User: The target is 5-carboxymethyl-2-hydroxymuconate isomerase from Paracoccaceae, possibly a single domain of it: MPHIVLEHGGLDQPLHPLMQALAEAVAAHPAVPRDAVKVRAHRVDYLLLSGEPSFAHVTLRLMDTRGADQHSELADAVMEVLRRDLPETCALCVETVAIPKASFRKR

The starting binder is a nanobody: QVQLQESGGGLVQAGGSLRLSCAASGSIGIIEKMGWYRQAPGKQREFVAISGNVVNLYAGSVKGRFTISRDNAKNTVYLQMNSLEPEDTAVYYCNVVSNRGEYWGQGTQVTVSA

Predicted structure:
């Protein structure tokens, strides 16, 4: 079950279209079940950047049953969405994090 | 009633290029994604590239060398394969997912000689 956590600051555009695009991009991967992707966004109140007016940082959280190739493939898809939909001046980062499946619980 | 017509496979020397095509016809419905998978002898079928609605996805082993594109008016997907290596040798299968189901081509052989 992929979770997309978007941290952002300094952006002057609505984010729901970006969140939908992120979910669709991740769900298109063959290893991702349909309707399994959850997305949330957090605006950061305090930021210090090296001259950039804005930033977006995605943490893609994936069950630990996925291999490094899948992490890289999904991170690439997320980065492509960010590059497409955000201003060129926006600082962009994508990382992946493994969720221990043995201790994960959901309803 | 759905047909996937694949073409463009063949024999090429390492470093060469090939372009695969797959045209979908018949009662295919609304296409959600189109892509390519491959299967080498004795190995599991693996994902190569997917043309999605938002972005294209690539297997790590082909990223930077292969480019997928789609012509929605013709229901056709293309795979431009550059800088081919012997490990790219496989049968390449077209895959289409629509609101009506999932469809597979018969496969086209790609052979890359050293």
């Amino acid at each position: 079950m992929p979770h997309i956590v978007l941290e952002h600051g300094g952006l002057d555009q609505p984010l729901h279209p970006l969140m939908q695009a992120l979910a669709e991009a991740v769900a298109a991967h063959p290893a991702v079940p349909r309707d399994a992707v959850k997305v949330r966004a957090h605006r950061v109140d305090y930021l210090l950047l090296s001259g950039e007016p804005s930033f977006a940082h995605v943490t893609l959280r994936l069950m630990d049953t996925r291999g490094a190739d899948q992490h890289s493939e999904l991170a690439d898809a997320v980065m492509e969405v960010l590059r497409r939909d955000l201003p060129e001046t926006c600082a962009l980062c994508v990382e992946t994090v493994a969720i221990p499946k043995a201790s994960f619980r959901k309803r | 009633q759905v047909q996937l017509q694949e073409s463009g496979g063949g024999l090429v020397q390492a470093g060469g290029s090939l372009r695969l095509s797959c045209a979908a016809s018949g009662s295919i419905g609304i296409i959600e994604k189109m892509g390519w998978y491959r299967q080498a002898p004795g190995k599991q079928r693996e994902f190569v590239a997917i043309s999605g609605n938002v972005v294209n996805l690539y297997a790590g082993s082909v990223k930077g060398r292969f480019t997928i594109s789609r012509d929605n008016a013709k229901n056709t997907v293309y795979l431009q394969m550059n800088s081919l290596e012997p490990e790219d040798t496989a049968v390449y299968y077209c895959n289409v997912v629509s609101n009506r189901g999932e469809y597979w081509g018969q496969g086209t052989q790609v052979t890359v000689s050293a």

Where does it sit?

Advisor: It covers target helices around A21 to A28 and E73 to R84, plus a loop carrying H29, P30 and R34. All structures and outcomes here are computed predictions, untested by experiment. Numbering is sequential along each chain.

The binder's CDR2 lays I50, V54, V55 and L57 on a largely nonpolar patch. In CDR1, E32 forms a salt bridge with target R34, and K33 hydrogen-bonds to the backbone of target A28.

User: Does E32W+L57S make a better binder than the start?

Advisor: No, it is predicted to be far poorer. Tryptophan cannot keep the salt bridge to target R34 and lies against H29 and E73 in a changed pose. The small serine gives up leucine's packing against target A28, H29 and A77. Either loss could matter.

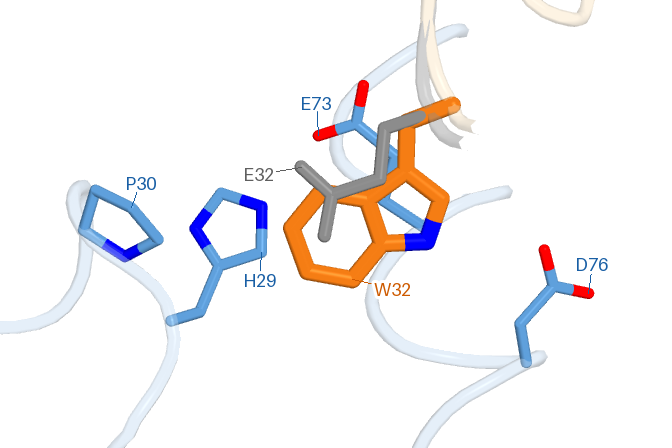
E32W near target H29, P30, E73 and D76, with the old binder overlaid on the new pose, the old side chain gray, the new one orange and target residues blue. These views use one predicted model apiece and draw its polar contacts as dashes; some don't hold up in repeat predictions, and the text doesn't count them.

User: What would you expect E32L+K33R to do to binding?

Advisor: Probably weaken it. Uncharged leucine loses the pairing with target R34, and arginine only grazes A28, where lysine makes a hydrogen bond. Binder V55 also slips off target A77.

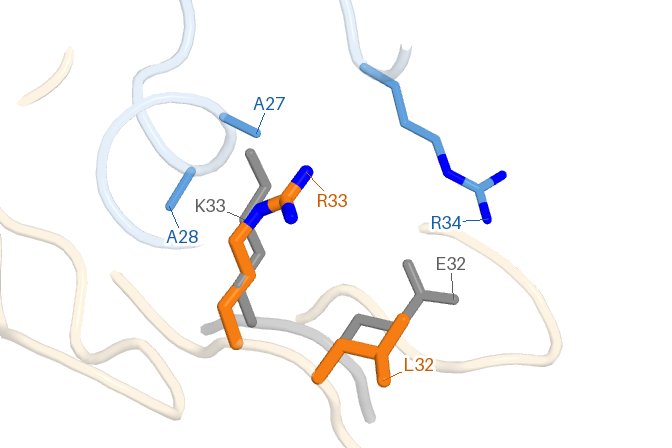
E32L+K33R beside target A27, A28 and R34.

User: Is N56T+L57I likely to strengthen binding?

Advisor: No, it is predicted to weaken it. Threonine adds only a glancing contact with target E80, and isoleucine meets A28, H29 and A77 just as leucine does. The contacts leave the drop unexplained.

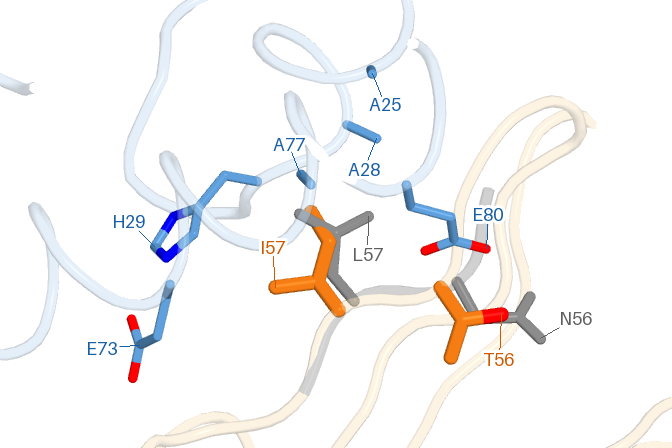
N56T+L57I among target A28, H29, A77 and E80.

User: Should E32R+Y58G be avoided?

Advisor: Yes, predicted binding drops sharply, and the binder has no reliable placement. Arginine may be repelled by target R34. Binder Y58 hardly reaches target E73, but glycine there could loosen CDR2.

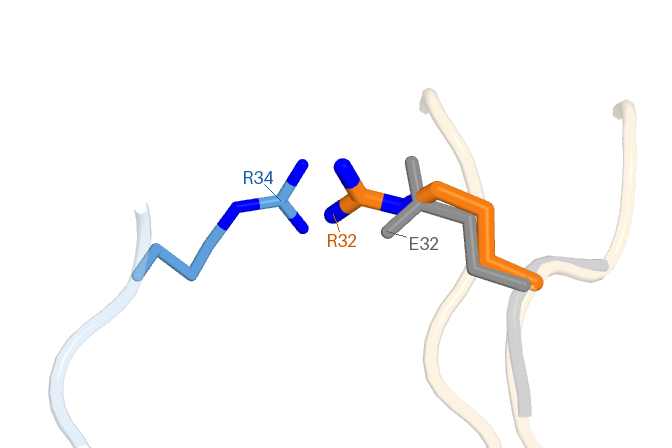
E32R near target R34, with the variant overlaid on the earlier pose.

User: Is the V54Q+A59R variant a better binder than the start?

Advisor: Yes, it is predicted to be better and becomes the current lead. Glutamine keeps valine's contacts with target A21 and E24 and its backbone hydrogen bond to R84. It also reaches A25 and adds hydrogen bonds to E24 and R84, as an amide can both donate and accept. Binder position 59 only brushes target E73 either way, so glutamine is the likelier contributor, though neither replacement is tested alone.

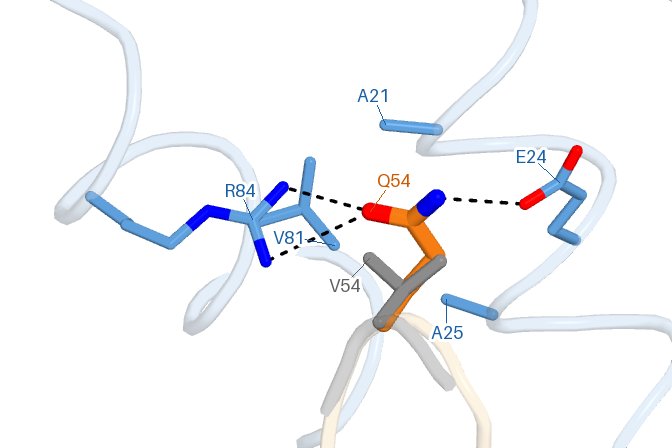
V54Q among target A21, E24, A25, V81 and R84.

User: What effect, if any, should E32S+N56G have?

Advisor: Expect weaker binding than the current lead's. Serine drops the salt bridge to target R34, and glycine loses a faint contact with E80. Binder V55 trades target A25 for V81, while binder L57 leaves target A28 and A77, suggesting that CDR2 shifts.

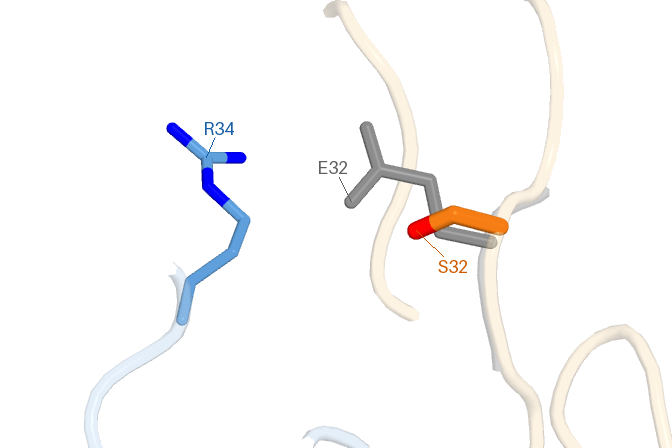
E32S beside target R34.

User: Is E32D+R59K likely to strengthen binding?

Advisor: No, it is predicted to be neutral, so the current lead stays. Aspartate preserves the salt bridge to target R34, and lysine skims E73 as arginine does. Binder V55 picks up target V81. In this setting, the shorter acid seems sufficient.

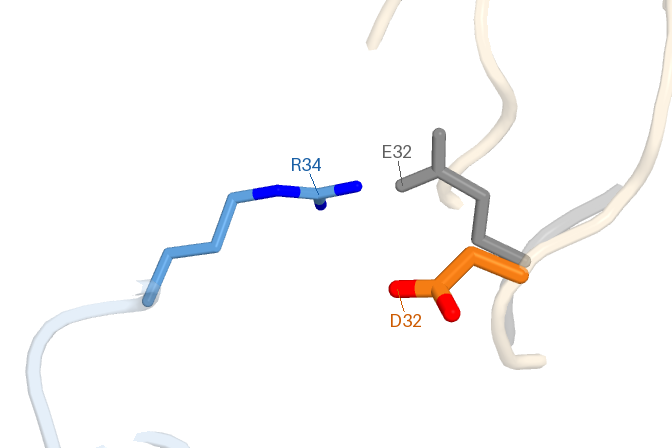
E32D beside target R34.

User: Should I avoid I50M+L57Y?

Advisor: No, it boosts predicted binding and becomes the current lead, with Q54 and R59 retained. Tyrosine keeps leucine's contacts with target A28, H29 and A77, extends to P30 and E73, and hydrogen-bonds to the A25 backbone. A broad ring with a polar tip appears to suit this patch.

Methionine only grazes target A28 and P30, whereas isoleucine rests against P30. Binder K33 moves its hydrogen bond from the backbone of target A28 to that of A27, and binder F47 leaves target H29 and E73. The contacts point to tyrosine, but the pair shares the result.

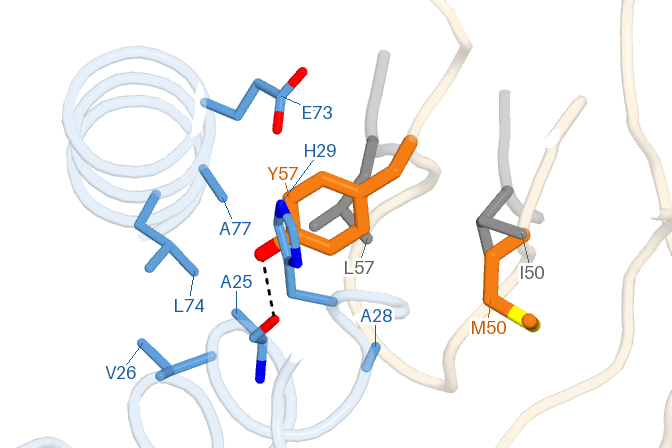
I50M+L57Y among target A25, A28, H29, E73 and A77.

User: Does N53D+Q54M give a better binder than the current lead?

Advisor: No, a far poorer one is predicted. Aspartate brings a negative charge close to target E24, which asparagine merely brushes. Methionine still touches target A21 and R84 but lacks glutamine's side-chain hydrogen bonds, and binder V55 loses target E80. Repulsion and lost bonds plausibly combine.

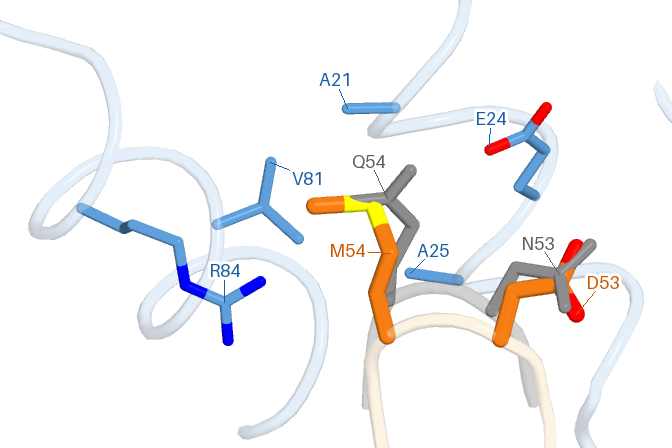
N53D+Q54M near target A21, E24, A25 and R84.

User: What would you expect from G52I+N99D?

Advisor: Much weaker predicted binding, with no dependable pose. In the current lead, G52 lies just against target A28 and N99 just against target R34. Isoleucine may not fit where glycine does, but there are no trustworthy new contacts to confirm that.

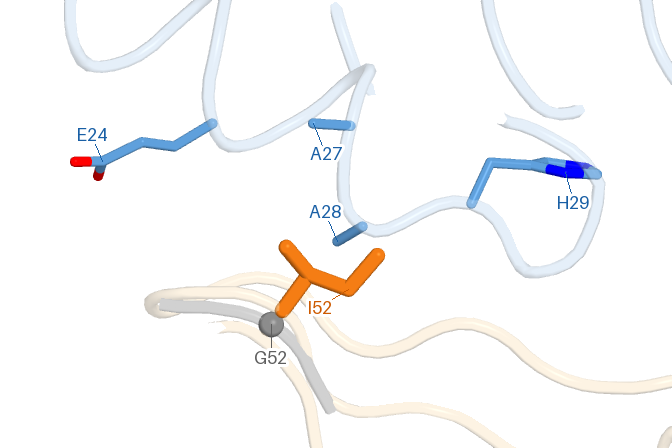
G52I near target E24, A27, A28 and H29, with the variant overlaid on the earlier pose.

User: Is Q54V+Y57I likely to tighten binding?

Advisor: No, it is predicted to weaken it greatly. Valine lacks the side-chain hydrogen bonds to target E24 and R84, and isoleucine loses tyrosine's bond to A25 and its reach to P30 and E73. Other hydrogen bonds go too: from binder K33 to the backbone of target H29 and V32, and from the binder's S98 backbone to target R34. New framework contacts apparently do not compensate.

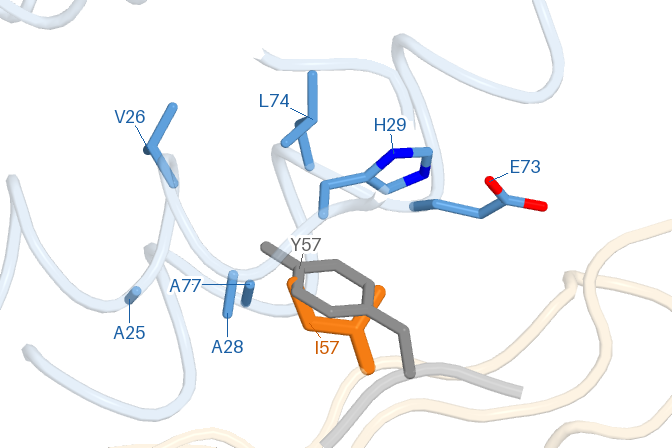
Y57I among target A25, A28, H29, E73 and A77.

User: Should E32D+S98R be avoided?

Advisor: Yes, computed binding falls steeply. Aspartate touches target R34 without a salt bridge, and position 98 loses its backbone hydrogen bond to that residue. Since aspartate keeps the bridge in E32D+R59K, the new arginine may be disturbing R34, or the current lead may need glutamate's longer reach.

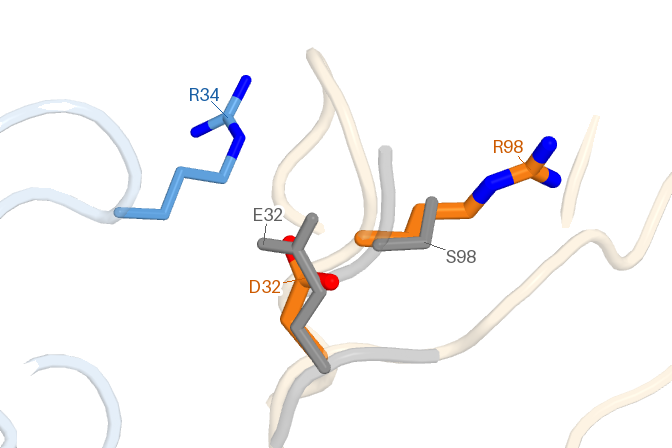
E32D+S98R beside target R34.

User: Is the V97I+S98I variant better than the current lead?

Advisor: No, it is predicted to bind far more poorly and cannot be placed with confidence. In the current lead, V97 skims target R34 and the S98 backbone bonds to it. Bulkier branched side chains might distort this part of CDR3.

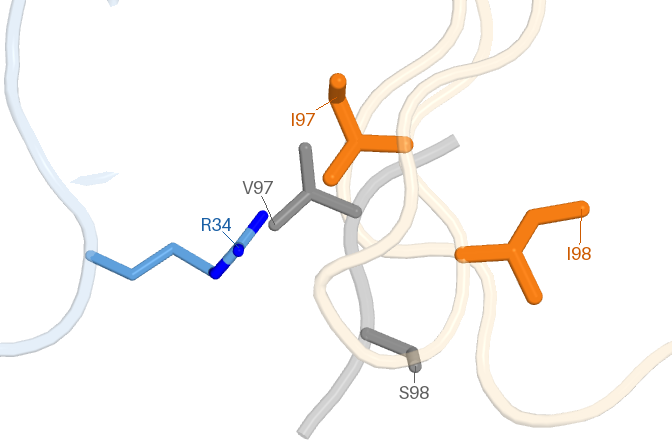
V97I+S98I beside target R34.

User: How would G52D+N53S affect binding strength?

Advisor: Expect a large loss, with no convincing pose. The original residues lightly touch target A28 and E24. Aspartate could be repelled by E24, but the similar result with G52I+N99D suggests a need for glycine's small size or flexibility. Both variants carry another replacement, so that remains an inference.

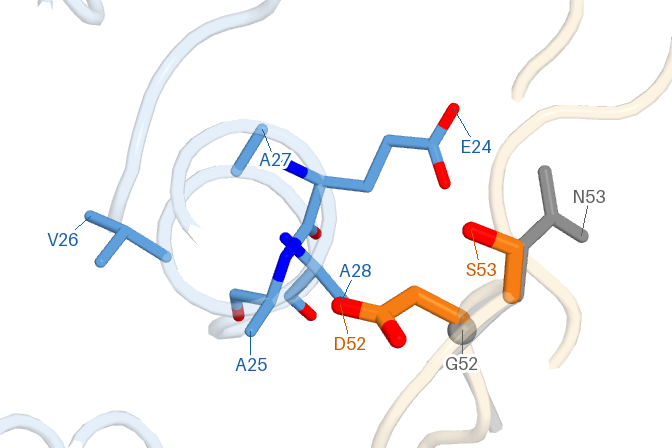
G52D+N53S near target E24, A25, A27 and A28, with the variant overlaid on the earlier pose.

User: Is N53K+Y57Q likely to strengthen binding?

Advisor: No, modelled binding is much weaker, and the binder's placement is uncertain. Lysine could in principle pair with target E24, but glutamine lacks the ring that spreads across target A28, H29 and P30. Losing that ring may outweigh any attraction.

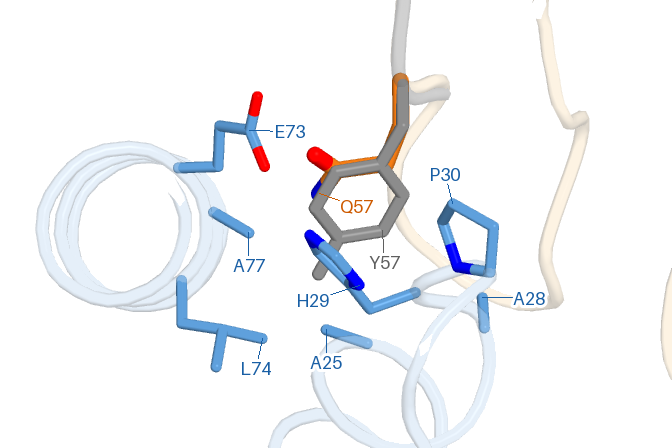
Y57Q near target A25, A28, H29, P30, E73 and A77, with the variant overlaid on the earlier pose.

User: Should I steer clear of Y57I+N99S?

Advisor: Yes, predicted binding drops a long way. Isoleucine retains only target A28, H29 and A77, and serine loses a faint contact with R34. Binder K33 bonds to the backbone of target A28 instead of A27, H29 and V32. Both Y57I variants disturb K33, suggesting that tyrosine helps seat the binder against the target loop.

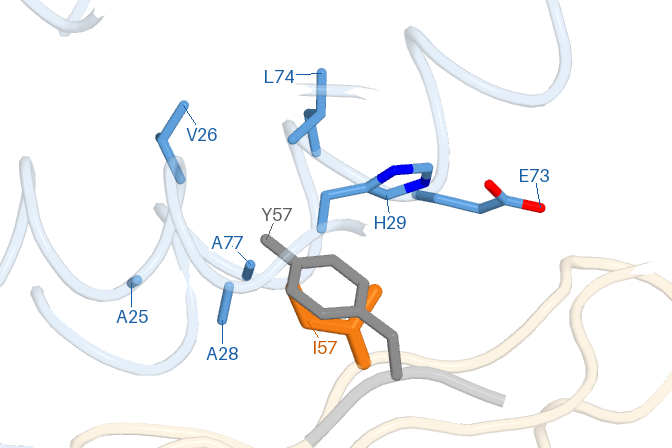
Y57I among target A25, A28, H29, E73 and A77.

User: Which design comes out best overall?

Advisor: The one carrying I50M+V54Q+L57Y+A59R, which has a confidently modelled interface and is predicted to bind far better than the start: QVQLQESGGGLVQAGGSLRLSCAASGSIGIIEKMGWYRQAPGKQREFVAMSGNQVNYYRGSVKGRFTISRDNAKNTVYLQMNSLEPEDTAVYYCNVVSNRGEYWGQGTQVTVSA

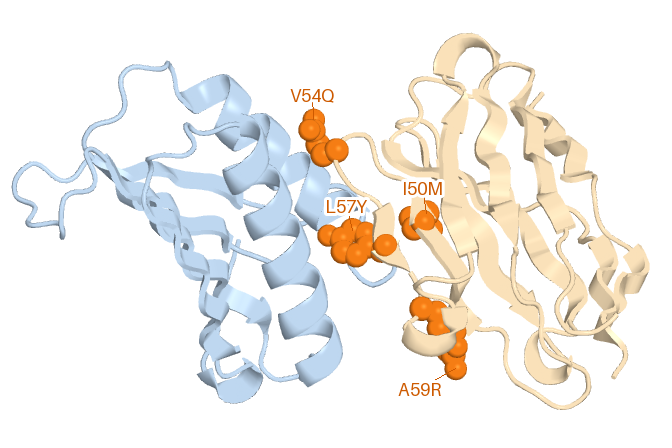
The whole final complex, with the target pale blue, the binder pale orange and the side chains that differ from the start as orange spheres.

User: What does this target want from a binder?

Advisor: The predictions favor a CDR2 that combines packing with hydrogen bonds: glutamine at 54 between target E24 and R84, a compact nonpolar residue at 55 against A25, A77 and E80, and tyrosine at 57 covering A28 to P30 while bonding to the A25 backbone. Binder M50 and R59 are carried along without separate evidence of benefit.

At the target loop, they favor an acid at binder position 32, most dependably glutamate, to pair with R34. Lysine at 33 bonds to the target backbone, and serine at 98 offers its own backbone to R34.

They disfavor variants that remove that salt bridge or the ring at 57, put an acid near target E24, replace binder G52, or add bulk at 98. Because every replacement is tested in a pair, these preferences for single positions are inferred.